How can a small helical protein hold on to a surface that mixes greasy side chains, charges of both signs and the exposed backbone of a loop? That was the problem posed by this site on the quinol monooxygenase YgiN, from Actinomycetes. Nothing was measured experimentally: the structures and binding effects are all computational predictions.

The target sequence: MTAPSVVVAALYEIHPDDREKFLQHVRNDIAHTRKKDGCVWYDMAESVVDPNVFRLTEGWETRAHLDAHTSSDVFLATIAEVGKLNVVNRVAHIYNVRDREFAGVKGFENPDT

The starting binder, with 63 residues: SDDEEEEEMEEIKEEVLKIFKEIAKELQERAEKGDEEASEALAKLYELLFFVMQYIKNVFKNQ

Predicted starting complex, target first:
């Protein structure tokens, strides 16, 4: 897996009434975004202890790849649609990656998921 | 009426999105040329779009 130079982590807490609409938009966004140049990963998971709290994590090869994604018509339309929902909380951070260290034993890597 | 207000609200949201797309395109072009301030502004732009949409929703729902 290519080492990203930029990682994004975002949290969304969604009111239960809008959960399914939110998931529709997110699934569509993920499907489009994973095909974009420089996307290393793009995935969202729900908290196992806080229902309707979702964390999006993204890995991008370069900042330019992230910028192309966030300026795209499709992404901005998705943000606008999510903005029409009852979003209880949202926060996002961009992390510039200085280095990546493999935390396993060489030759015993996990299979790709 | 609620129907007329909802239609006006959706028209406003569409115009807002159109403006943000135009701004994003300009910032992206500058960022590709190495303008780091434009790149940083792009990161803030879509967050601002989200907040504007939330604000419009909350104002018109009178909640």
């Amino acid at each position: 897996m290519t080492a990203p130079s930029v990682v994004v982590a975002a949290l969304y807490e969604i009111h239960p009434d809008d959960r399914e609409k939110f998931l529709q938009h997110v699934r569509n966004d993920i499907a489009h975004t994973r095909k974009k140049d420089g996307c290393v990963w793009y995935d969202m998971a729900e908290s196992v202890v806080d229902p309707n709290v979702f964390r999006l994590t993204e890995g991008w090869e370069t900042r330019a790849h992230l910028d192309a994604h966030t300026s795209s018509d499709v992404f901005l339309a998705t943000i606008a649609e999510v903005g029409k929902l009852n979003v209880v909380n949202r926060v996002a951070h961009i992390y510039n990656v200085r280095d990546r260290e493999f935390a396993g034993v060489k030759g015993f890597e996990n299979p790709d998921t | 009426s609620d129907d007329e207000e909802e239609e006006e609200m959706e028209e406003i949201k569409e115009e807002v999105l159109k403006i943000f797309k135009e701004i994003a395109k300009e910032l992206q072009e500058r960022a590709e040329k190495g303008d780091e301030e434009a790149s940083e502004a792009l990161a803030k732009l879509y967050e601002l779009l989200f907040f504007v949409m939330q604000y419009i929703k909350n104002v018109f729902k009178n909640q």

Two binder helices lay across the site, and each round tested substitutions in the working design, the best so far.

## Round 1: E10G+Q54K

For E10G+Q54K, the predicted result was a loss of binding relative to the starting design. In the first helix, glycine gave up E10's salt bridge with target K84. In the second, Q54 had hydrogen-bonded to the backbone of target G83 and L85, whereas lysine reached that of V87 instead. Either change could have been responsible.

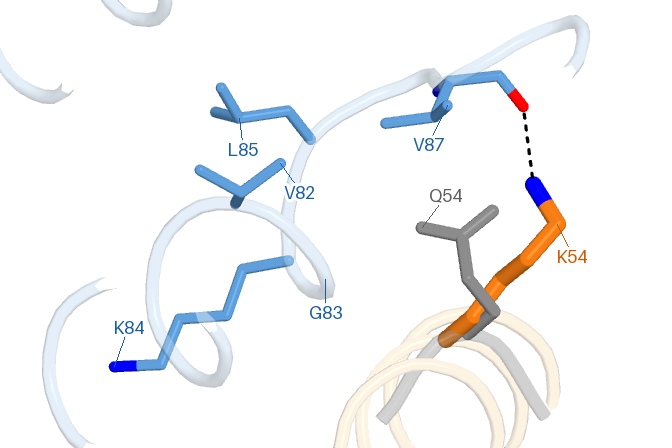
Q54K beside target G83, L85 and V87, with the old side chain gray, the new one orange and target residues blue. The close-ups each come from a single predicted structure, whose polar contacts are dashed; the text counts only contacts that most of the models share.

## Round 2: L48I

Introduced into the working design, L48I produced no net change in predicted binding. Neither isomer kept contact with the target from this second-helix position, so leucine stayed.

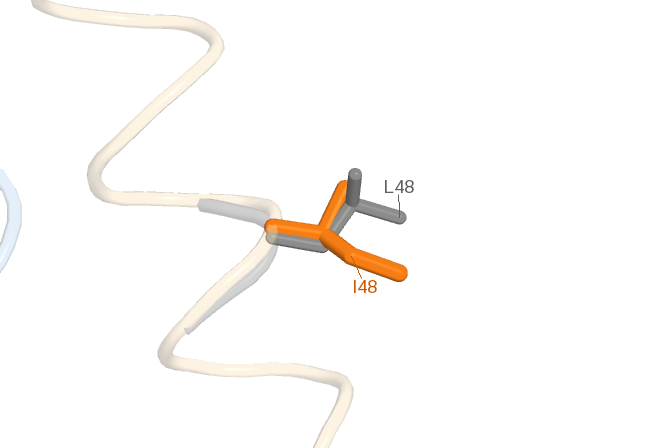
L48I, with no target residue close enough to draw.

## Round 3: A24G

The modelled grip of the A24G variant neither tightened nor loosened. Alanine's methyl group had rested against target S71, which glycine only grazed. With neighboring contacts also shifting, that methyl appeared dispensable, but A24 was retained.

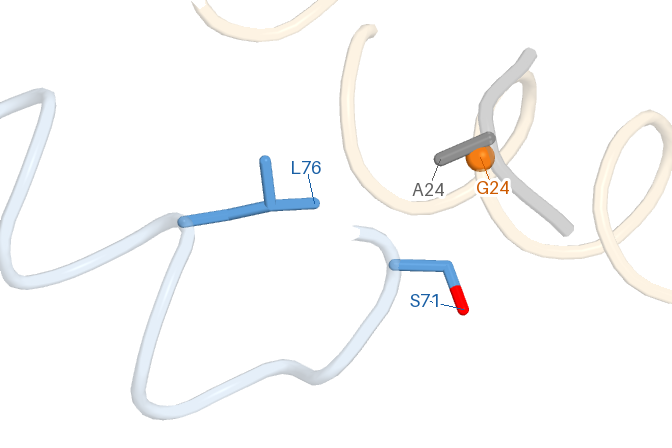
A24G near target S71 and L76.

## Round 4: E5L

Against the target, E5L was predicted to perform better than the working design, and it was carried forward. Yet neither residue, near the start of the first helix, made a lasting target contact. Elsewhere, binder K13 gained a salt bridge with target E81 and packing against A80, while binder L17 and K21 each lost a contact. Leucine may have acted indirectly, by favoring the helix or thinning an acidic stretch, but the contacts offered no clear explanation.

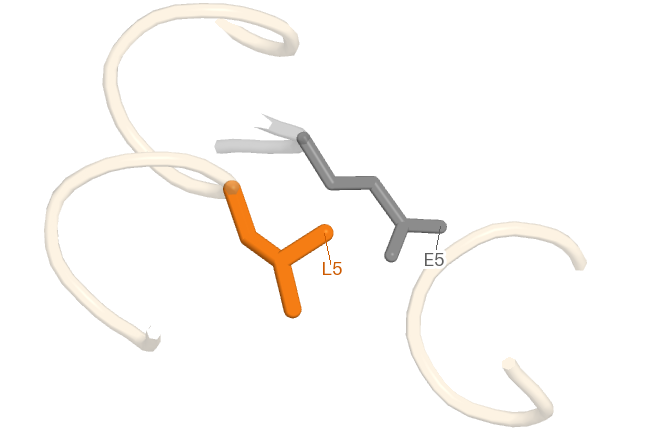
E5L, with the old binder laid onto the new pose and no target residue close enough to draw.

## Round 5: K25R

With K25R, the target was expected to be held equally tightly. This first-helix position kept its positive charge, and neither side chain engaged the target consistently. Lysine remained.

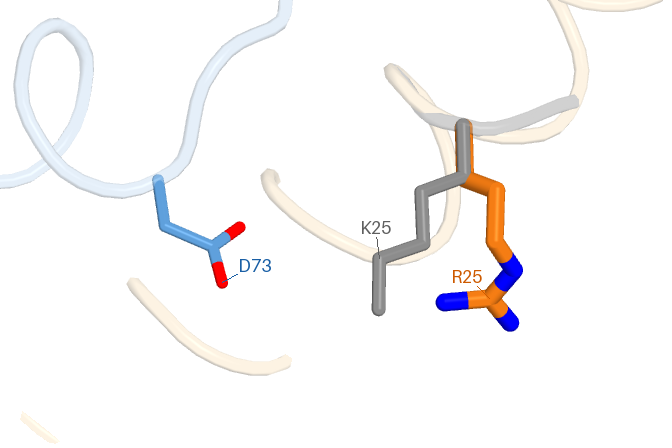
K25R with target D73.

## Round 6: E47S

When binding was computed for E47S, the result was parity with the working design. E47, in the second helix, had formed a salt bridge with target R90, and serine offered a hydrogen bond instead. A neutral polar partner apparently sufficed for this arginine, though E47 was kept.

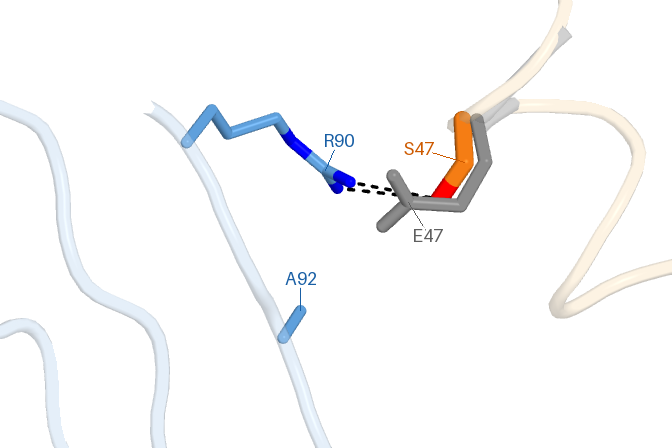
E47S near target R90 and A92.

## Round 7: E10N+S39Q

Adding E10N+S39Q produced a large loss in predicted binding. Asparagine reduced the salt bridge with target K84 to a hydrogen bond. In the second helix, S39 had hydrogen-bonded to target R63 and D67, with its own backbone also bonding to R63. The longer glutamine kept a bond to D67 but merely leaned against R63.

A compact serine may suit that tight polar network. However, both rejected variants so far had also removed E10's charge, so the blame could not be assigned.

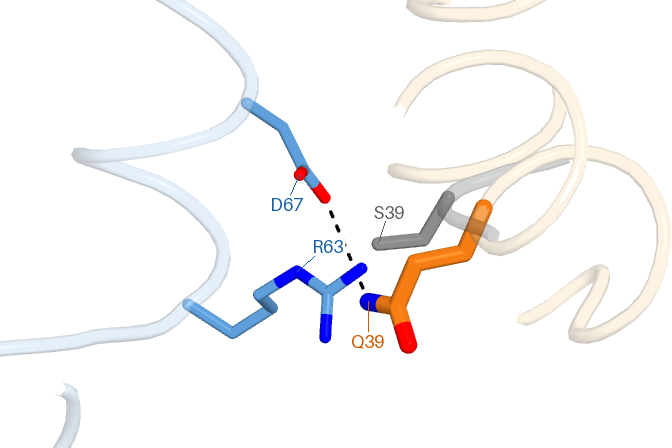
S39Q beside target R63 and D67.

## Round 8: Q54E+K57D

The computed grip of Q54E+K57D loosened sharply, and the pair was dropped. Both positions faced the target's loop. Glutamate kept the backbone-to-backbone bond with target G83 but lost Q54's side-chain bonds to the G83 and L85 backbone. Aspartate still touched target K84 but lost K57's packing and hydrogen bond with L85.

Backbone carbonyls need hydrogen-bond donors, which glutamine and lysine supply and carboxylates do not. That mismatch was a plausible cause, although neither substitution was tested alone.

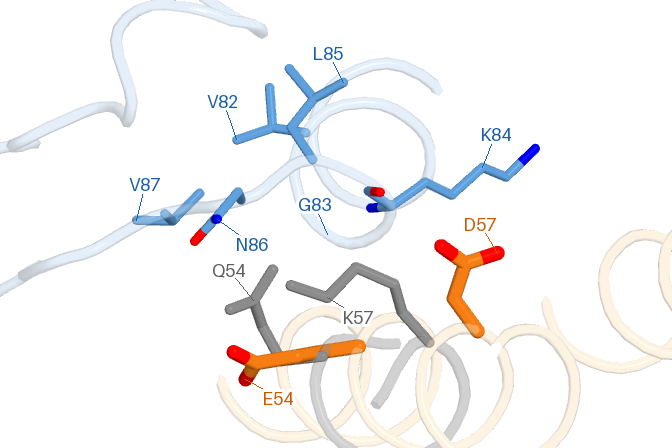
Q54E+K57D along target G83, K84, L85 and N86.

## Round 9: E29K

E29K performed on par with the working design in the predictions and was not kept. This first-helix position had no stable target partner with either charge. Binder K57 lost its hydrogen bond to target L85 here too, suggesting that this bond alone did not explain the previous round.

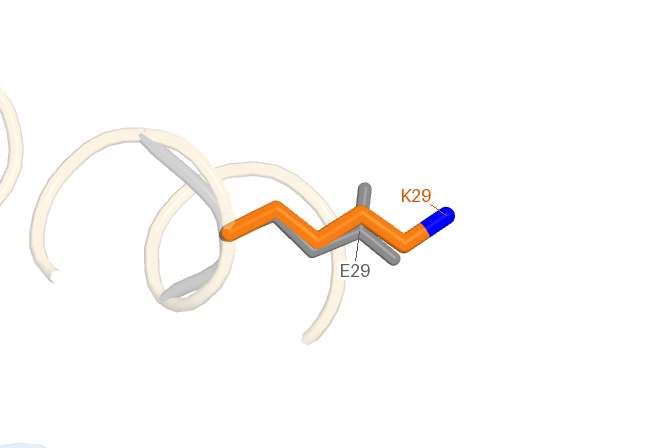
E29K, with no target residue within drawing range.

## Round 10: K13A+K57R

With K13A+K57R, the target was predicted to be held more tightly, and both substitutions joined E5L in the working design. K13 had bridged to target E81 but also sat near the like charge of target K84. Alanine gave up both interactions and only brushed K84. Meanwhile, R57 hydrogen-bonded to the backbone of target K84 as well as L85, and extended its packing to N86.

Arginine's broad guanidinium group offers several donors to such a loop. The gain could have come from that, from relieved repulsion at binder position 13, or from both.

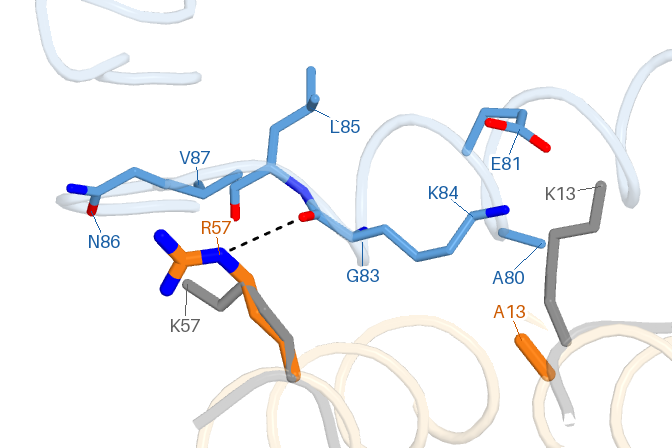
K13A+K57R near target E81, K84, L85 and N86.

## Round 11: K21E

For K21E, the modelled binding was level with the working design. K21, in the first helix, had lain against target D73. Glutamate put a like charge there but also touched target L76. Perhaps the effects cancelled, or charge mattered little at this spot. K21 stayed.

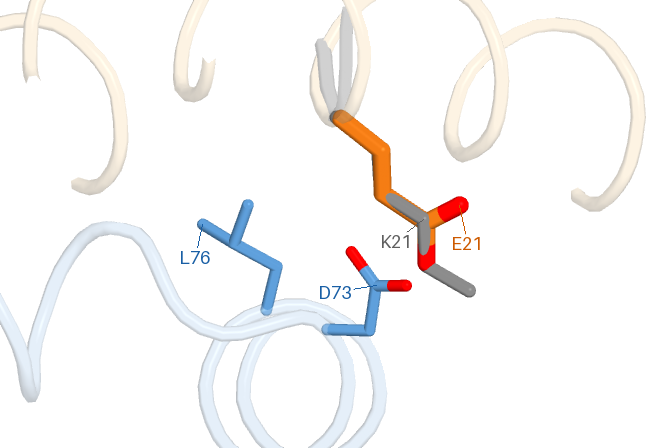
K21E beside target D73 and L76.

## Round 12: A31Q+L42M

Introducing A31Q+L42M produced a loss in predicted binding, and neither was adopted. Glutamine made a hydrogen bond to target D67, which A31 had scarcely reached. But L42, on the opposite binder helix, had packed against target D67 and S71, and methionine kept only S71. Binder Q28 also lost both its contacts, and S39 lost its backbone bond to target R63.

One or both substitutions may have unsettled this closely fitted corner, at a cost that the new hydrogen bond did not repay.

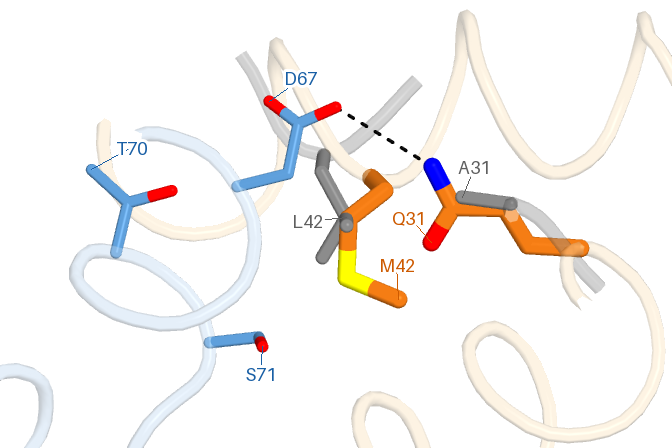
A31Q+L42M near target D67, T70 and S71.

## Round 13: Y55F

The predicted grip of Y55F was neither tighter nor looser. Neither ring held a target contact from this second-helix position, so the hydroxyl had no evident role in binding. Tyrosine remained.

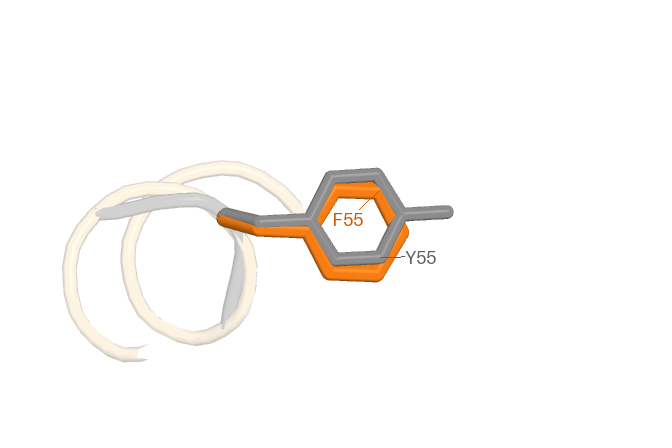
Y55F, with no target residue near enough to show.

## Round 14: K44N

K44N was computed to perform about as well as the working design and was set aside. It shortened and neutralized a second-helix side chain that had no regular target partner before or after.

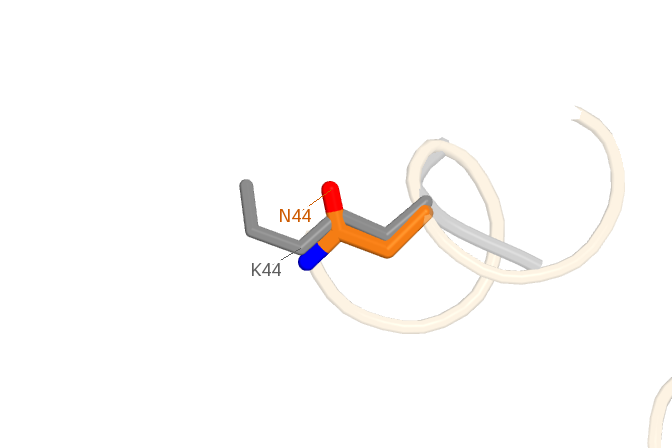
K44N, with no target residue close enough to draw.

## Round 15: R30Q

With R30Q, the expected hold on the target was much the same. Neither residue engaged the target from this first-helix position, so the lost charge broke no interface pairing. Arginine stayed.

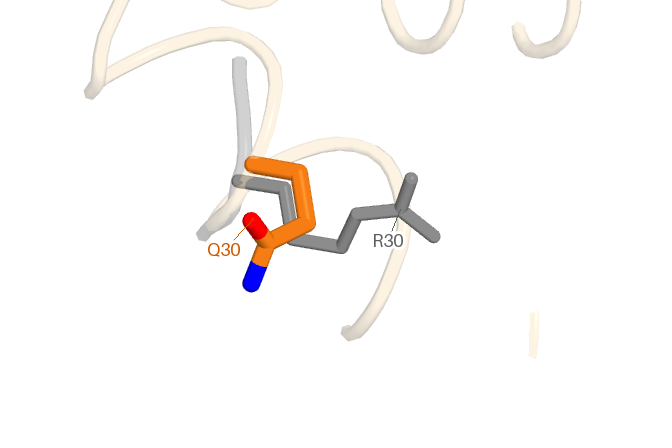
R30Q, with no target residue within drawing range.

## Round 16: E47D

For E47D, the predicted result was parity, and glutamate was retained. The shorter aspartate still formed the salt bridge with target R90. Together with E47S, this suggested a position tolerant of different polar side chains.

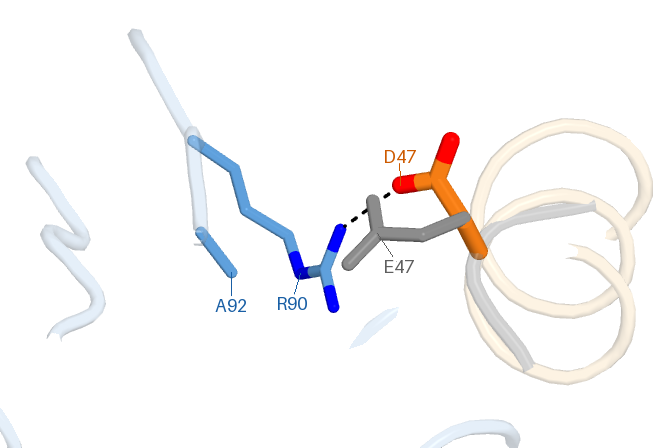
E47D near target R90 and A92.

## What the predictions favored

The best design overall carried E5L+K13A+K57R. It was predicted to bind better than the start, with a confidently modelled interface.

Its sequence: SDDELEEEMEEIAEEVLKIFKEIAKELQERAEKGDEEASEALAKLYELLFFVMQYIRNVFKNQ

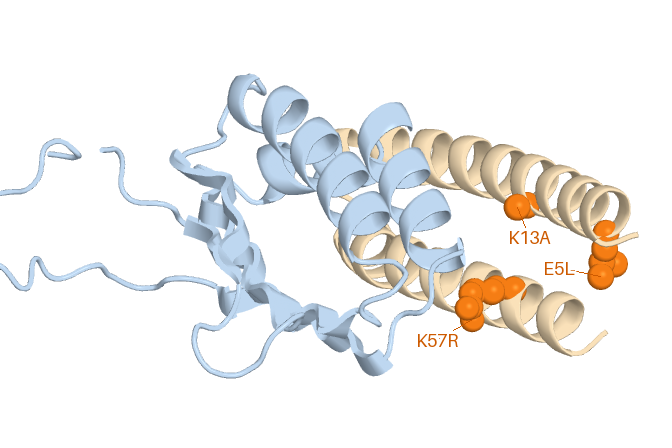
The final complex, with the target pale blue, the binder pale orange and the side chains that differ from the start as orange spheres.

In the models, the center of the site took bulky nonpolar side chains. Binder L17, Y46, L49, F50 and M53 covered target F75, L76, I79, A80, V82 and V87, although none of those binder positions was varied.

At the target's G83 to N86 stretch, the predictions favored long hydrogen-bond donors, binder Q54 and R57, with a small A13 nearby and E10 paired with target K84. Around target R63, D67 and S71, they favored keeping the compact S39 and branched L42, with A31 and Q28 alongside. These preferences rested on paired substitutions, so individual contributions remained uncertain. Binder position 47 accepted either acid or serine opposite target R90, and L5 was favored for reasons the contacts left unclear.

The predictions argued most strongly against placing two acids opposite the target's loop backbone, and against enlarging S39 while neutralizing E10. They also disfavored E10G+Q54K and A31Q+L42M, both of which made a new hydrogen bond while giving up established contacts.